# Swaps in a minibinder against a thioesterase domain-containing protein

The target is a thioesterase domain-containing protein from Actinomycetes: MTDLTREAASAFVAAAGLELDEVSGTKVVGHIDLSADHHTPWGVVHGGVYTTAVESAASIGASTAVADRGEFAVGVHNGTDFLRARTEGRVDVVAVPIQQGRVQQLWSVVITATDTGKEVARGQVRLQNVPMPGSK

The starting minibinder: DKESRQSVFEWMTKMVKNTSKEEWDEMLREYGHQFKTLFELLFNYLSPEQREEFLKVYEEVRKQQ

Computed backbone of the complex, before any changes:
Amino acid sequence: MTDLTREAASAFVAAAGLELDEVSGTKVVGHIDLSADHHTPWGVVHGGVYTTAVESAASIGASTAVADRGEFAVGVHNGTDFLRARTEGRVDVVAVPIQQGRVQQLWSVVITATDTGKEVARGQVRLQNVPMPGSK
Amino acid sequence: DKESRQSVFEWMTKMVKNTSKEEWDEMLREYGHQFKTLFELLFNYLSPEQREEFLKVYEEVRKQQ
Repeated sequence: MTDLTREAASAFVAAAGLELDEVSGTKVVGHIDLSADHHTPWGVVHGGVYTTAVESAASIGASTAVADRGEFAVGVHNGTDFLRARTEGRVDVVAVPIQQGRVQQLWSVVITATDTGKEVARGQVRLQNVPMPGSK
Repeated sequence: DKESRQSVFEWMTKMVKNTSKEEWDEMLREYGHQFKTLFELLFNYLSPEQREEFLKVYEEVRKQQ
């Protein structure tokens, strides 16, 4: 593996362990395998893991929705509620749009424990559609 | 799924081919790590074969710039 491939691989850590399973402009599905690496000093998953996953899943979906017209989406507000503490295990991340306008989008993201089906966190992200360079 | 991975791969490849280093650097200055994080997650979504092919395209395009 080249140094370039190593650099690309190191970027995976910055996504808080989110792995995408389904990507479209109308739905994003992913998961996180929670472990001690996600913990606060008190032995539970840090809420920032969920906030990051909420923003990332919404950003992927919103950007996919506008890619055909040479745009991507950047988050401008993230409101995430933490509903249940967890220490480990898989959580499912599902993002769907609430509103997809010409200038902005609003997406809903729900994070659910795979084993129980109960919500662990949920959020909404407002995003701004912005042009990609070279798209003109 | 397989169809969406192909669509993502094609979009990423087109973007790299159509975006100069200077334009990429401008995007990073303007939109920060949000743009970078988006690309990293999409890269991870690709199949292993697509990741290798994308890196070849990226390397070739940047060599010419």

All structures and binding effects here are computed, and only experiments could confirm them.

## D1->S, M15->F and E40->M

Do D1->S, M15->F and E40->M raise predicted binding?

They do, and this candidate becomes the parent, the design that receives further swaps. In binder helix 3, E40 only grazes the target, whereas M40 lies against target L4, E7, A8 and A11, a largely nonpolar patch that probably suits an uncharged chain. The binder's N-terminal S1 gains hydrogen bonds to target E22, and its F15 keeps methionine's contact with target M132. The credit cannot be divided among the swaps.

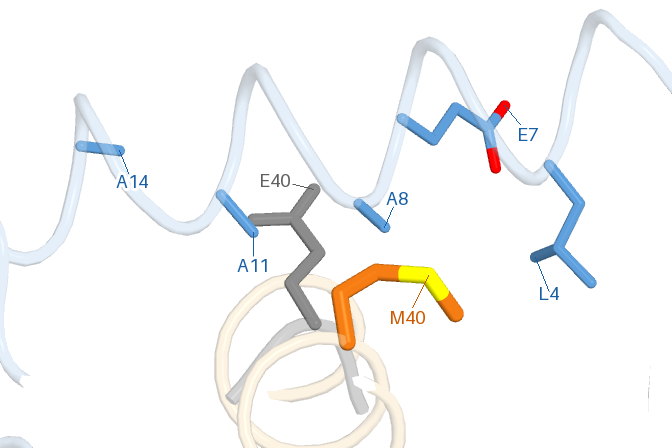
E40->M near target L4, E7, A8 and A11, with the old side chain gray, the new one orange and target residues blue. Throughout, dashed lines are the polar contacts of just the one model drawn; only those that persist from model to model count as bonds in the text.

## K36->G, T37->E and M40->A

True or false: would K36->G, T37->E and M40->A boost predicted affinity?

False; it goes down, and the parent stays. Glycine removes the salt bridge from binder K36 to target E7 and may loosen helix 3, while alanine gives up methionine's packing. Binder E37 reaches target F12 and hydrogen-bonds to target S56, in a shifted pose.

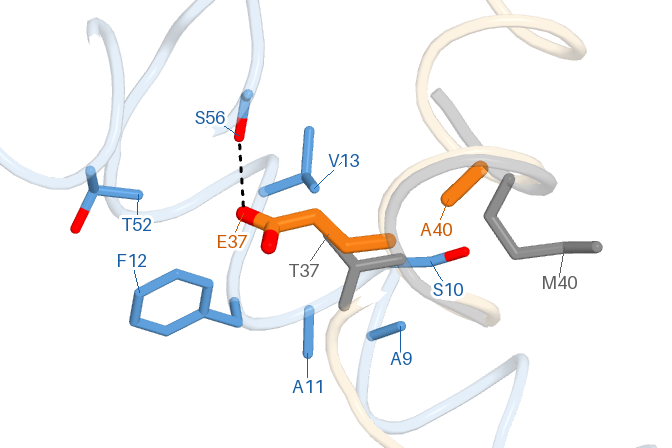
M40->A and T37->E near target A9, F12, V13 and S56.

## Y45->N

Is Y45->N positive, negative or null for predicted affinity?

Strongly negative, most likely, so it is dropped. Binder Y45, in helix 3, rests along target strand residues L20 to V23 and hydrogen-bonds to the V23 backbone. With asparagine, the binder cannot be placed reliably. The short amide presumably lacks the ring's surface and the hydroxyl's reach.

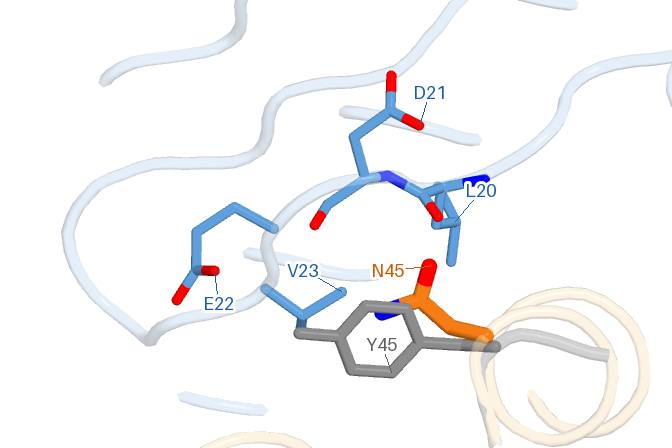
Y45->N laid onto the parent's pose, beside target L20 to V23.

## R5->Y, E23->W and Y45->H

What is the modelled binding outcome of R5->Y, E23->W and Y45->H?

A large reduction, leaving the parent in place. In the parent, R5 skims target L20 and D21, and binder E23 leans on target P133. The candidate yields no trustworthy complex, so its contacts are unknown. Losing binder Y45 could be explanation enough, although the other swaps may contribute.

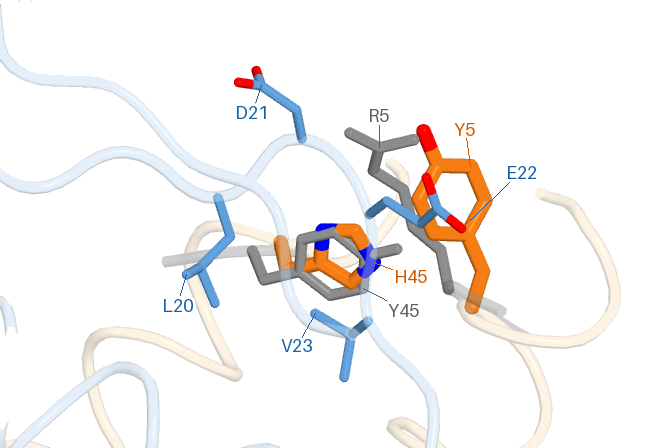
Y45->H and R5->Y beside target L20 to V23.

## T37->I

If T37->I is made, does predicted binding suffer?

No, it holds steady, and the parent is retained. Threonine in binder helix 3 brushes target A11 and A15; isoleucine settles against target A14. Binder F43 and N44 meanwhile lose contact with target A8, so gains and losses may cancel.

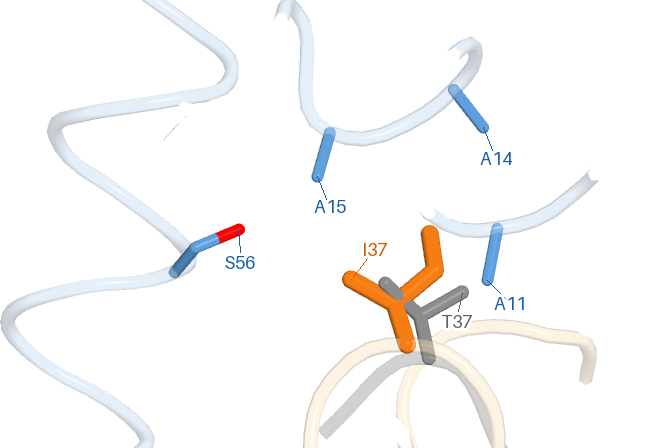
T37->I near target A11, A14 and A15.

## S1->G, L41->D and E59->D

Are S1->G, L41->D and E59->D expected to raise binding?

No, they are expected to lower it, and none is kept. Binder L41, in helix 3, touches target A15 and I60. Aspartate hydrogen-bonds to target S56 but puts a charge against nonpolar I60, plausibly at a cost. The other swaps remove hydrogen bonds to target E22 and the target M1 backbone.

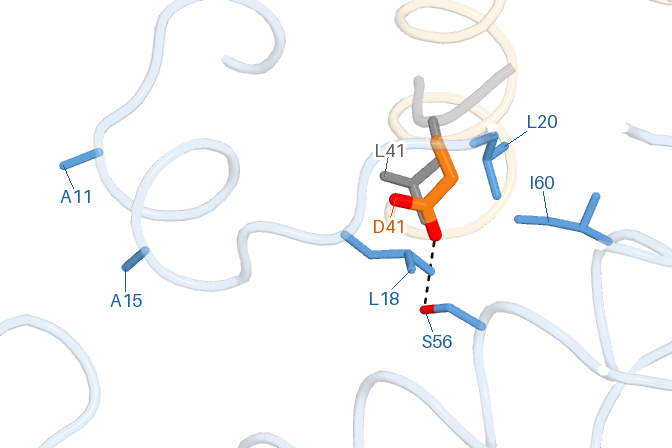
L41->D near target A15, S56 and I60.

## E23->Q, K36->R, L38->V and Y45->R

True or false: would E23->Q, K36->R, L38->V and Y45->R boost computed affinity?

False; it falls sharply, and the parent stands. No dependable pose shows what becomes of binder E23's contact with target P133, K36's with target E7, or L38's with target S59 and I60. Those swaps are fairly conservative, which makes the exchange of binder Y45 for a flexible, charged arginine the chief suspect.

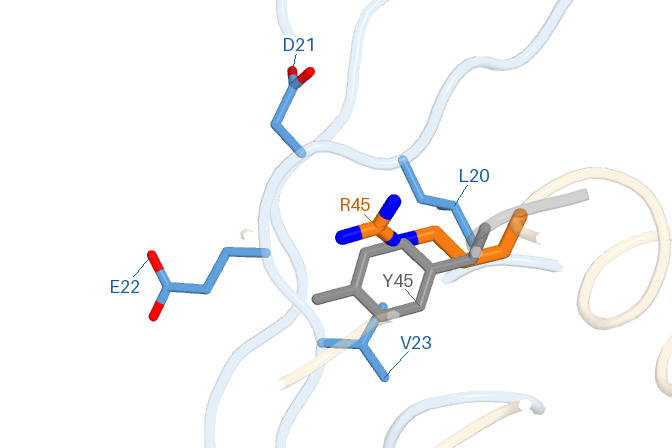
Y45->R beside target L20 to V23.

## S1->Q, L42->K, Y45->W and E59->M

Are S1->Q, L42->K, Y45->W and E59->M positive, negative or null for predicted affinity?

Very negative, most likely; the candidate has no credible pose and is discarded. Lysine puts a charge where binder L42 meets target V23, while tryptophan is bulkier than Y45 and lacks its hydroxyl. Hydrogen bonds to target E22 and M1 are also at risk, so the cause remains uncertain.

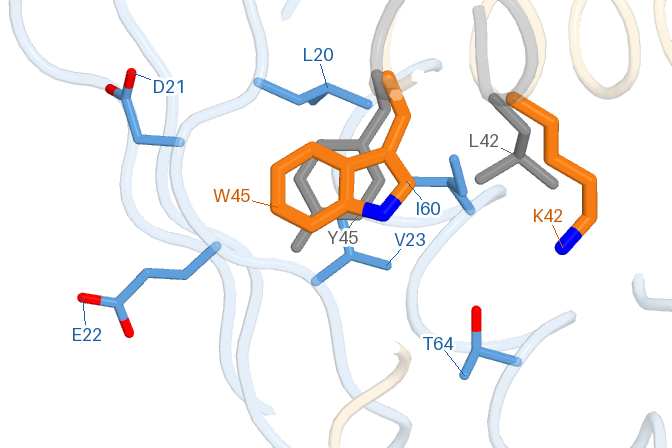
Y45->W and L42->K near target L20, V23, I60 and T64.

## S1->R, T19->Y and L38->H

What do S1->R, T19->Y and L38->H do to predicted binding?

They reduce it, so the parent stays. Binder R1 loses serine's hydrogen bonds to target E22. In helix 3, L38 lies on target S59 and I60; the more polar histidine keeps I60 and hydrogen-bonds to target S56. Binder loop residue Y19 spreads across target M132 to S135, but added contact does not guarantee a better design.

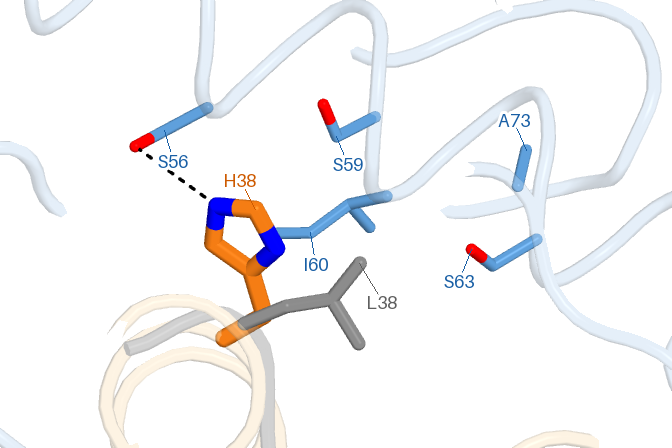
L38->H near target S56, S59 and I60.

## Y31->M, T37->Y and E59->L

If Y31->M, T37->Y and E59->L are made, does modelled binding suffer?

Yes, and they are set aside. In binder helix 2, Y31 covers target F72, V74 and V130, whereas methionine misses V130. Binder Y37 reaches target A15, T52 and S56, and its bulk may explain a shift in pose. Binder L59 trades a hydrogen bond to target M1 for packing against target L4 and A8.

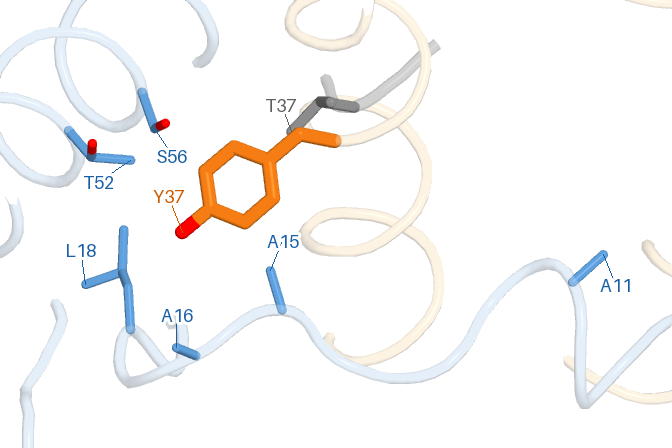
T37->Y near target A15, T52 and S56.

## L42->W

Does L42->W raise predicted binding?

It does, giving a new parent. Leucine in binder helix 3 touches target V23; tryptophan instead lies against target I60 and S63 and hydrogen-bonds to T64 on the same target helix. This lone swap suggests that the site suits a large ring carrying a hydrogen-bond donor.

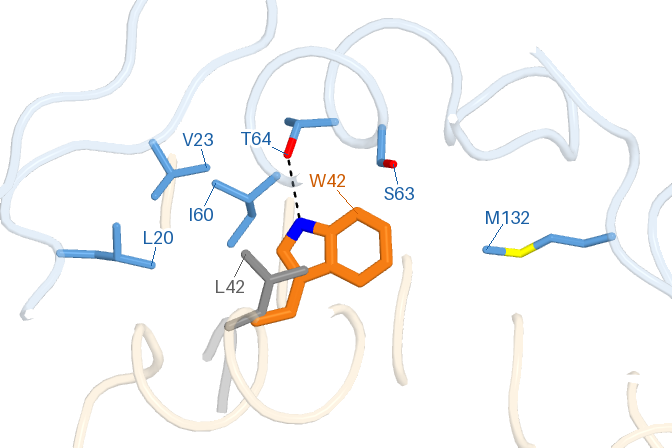
L42->W near target V23, I60, S63 and T64.

## T19->N, F39->M and S47->T

True or false: would T19->N, F39->M and S47->T boost predicted affinity?

False; it drops, and the parent is unchanged. The replaced residues make little or no target contact. Binder N19 adds a hydrogen bond to the target P133 backbone, binder M39 meets target L4, and binder T47 stays clear. These gains do not explain the result, though binder W11 does lose its hydrogen bond to target A67 and its contact with target M132.

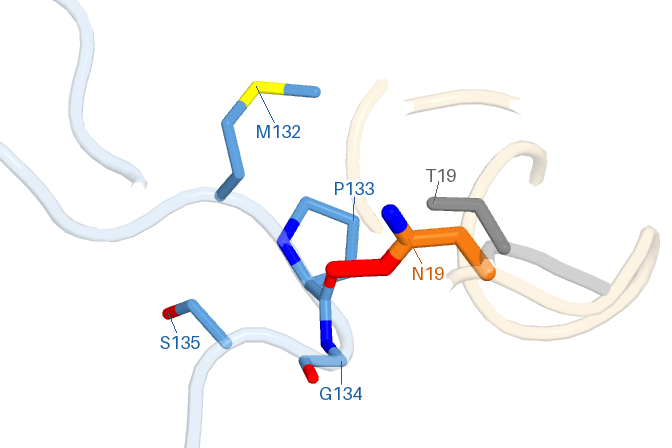
T19->N beside target M132 to S135.

## T19->N, W24->F and T37->D

Are T19->N, W24->F and T37->D positive, negative or null for computed affinity?

Negative, most likely, so the parent remains. In a shifted pose, binder N19 hydrogen-bonds to target G134, binder F24 reaches target M1 and L4, and binder D37 hydrogen-bonds to target S10. Losses elsewhere, at target A67, M132 and E7, may outweigh these new contacts, or W24 may help support the binder's own fold.

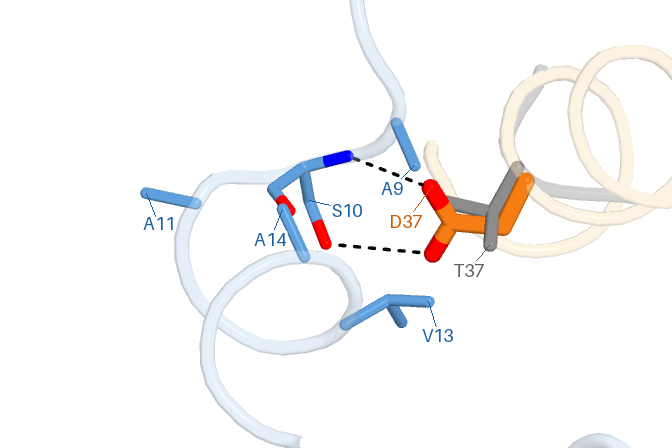
T37->D near target S10, A11 and V13.

## W11->I, T37->D and Y58->E

What is the predicted binding outcome of W11->I, T37->D and Y58->E?

An improvement, and all three carry forward. In binder helix 4, Y58 only rests on target L4; E58 hydrogen-bonds to the backbone of target D3 and L4, despite D3's like charge. Exposed amides at the start of a helix often welcome a carboxylate. The pose shifts, and binder I11 still touches target A67 but loses the hydrogen bond there and the contact with target M132. Binder D37 again engages target S10, as in the previous, weaker candidate, so its own value is unclear.

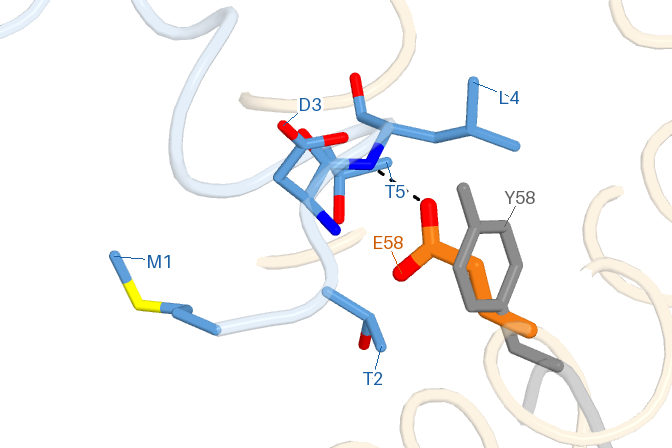
Y58->E beside target M1 to T5.

## N18->E, T19->N, E30->K and W42->Y

If N18->E, T19->N, E30->K and W42->Y are made, does predicted binding suffer?

No, it improves, and this becomes the parent. Binder Y42 keeps tryptophan's contact with target I60 and hydrogen-bonds to both the side chain and backbone of target T64, plausibly because a hydroxyl can donate and accept. Binder N19 bonds to the target G134 backbone, while binder E18 and K30 make little or no contact. No swap is isolated, and N19 also appears in two weaker candidates.

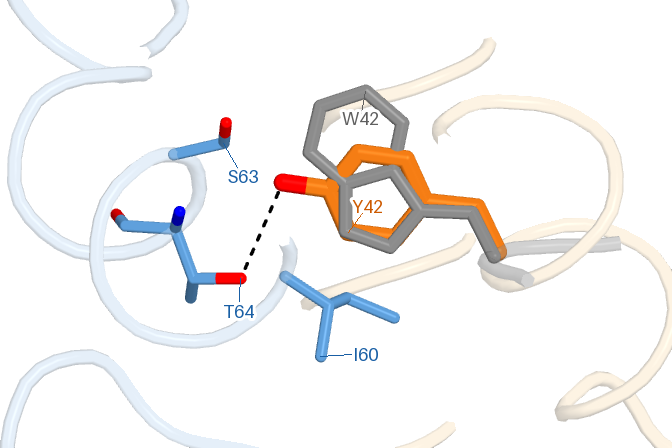
W42->Y near target I60, S63 and T64.

## M40->A

Does M40->A raise predicted binding?

It doesn't; the prediction is flat, and methionine stays. Since the pose shifted, binder M40 has left target L4 and E7 and rests on target A9, which alanine also reaches. A long side chain appears dispensable in this arrangement.

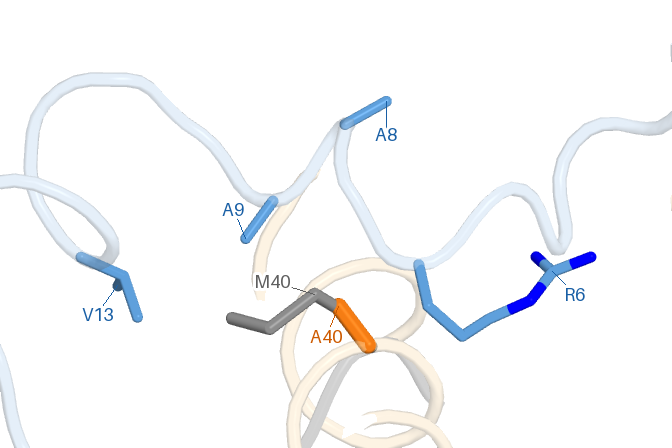
M40->A near target A8, A9 and V13.

## The resulting design

The best design, predicted to bind far better than the start, carries D1->S, W11->I, M15->F, N18->E, T19->N, E30->K, T37->D, E40->M, L42->Y and Y58->E: SKESRQSVFEIMTKFVKENSKEEWDEMLRKYGHQFKDLFMLYFNYLSPEQREEFLKVEEEVRKQQ

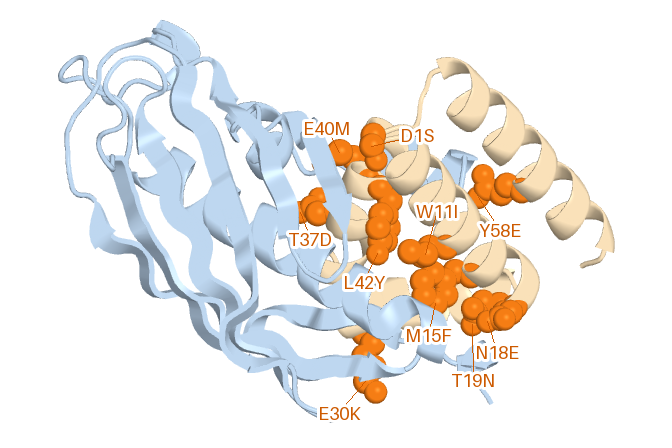
The whole final complex, with the target pale blue, the binder pale orange and side chains that differ from the start as orange spheres.

## What this target wants

The predictions favor two aromatic anchors on binder helix 3: Y45 along target L20 to V23, and tyrosine or tryptophan at position 42, touching target I60 and hydrogen-bonding to T64. They also appear to favor leucines at binder 38 and 41, and nonpolar surface from binder F15, M27, Y31 and F35 around target F72 and M132.

Polar contacts accompany the better designs, although none is tested alone: binder S1 with target E22, binder D37 with target S10, and binder E58 with the target's N-terminal backbone. Binder position 40 can be small in the final pose.

Above all, the predictions favor leaving binder Y45 alone, since every candidate that replaces it fares far worse. More tentatively, they argue against charged or polar replacements for the leucines at 38 and 41, lysine at 42, glycine at 36, and giving up S1 or Y31.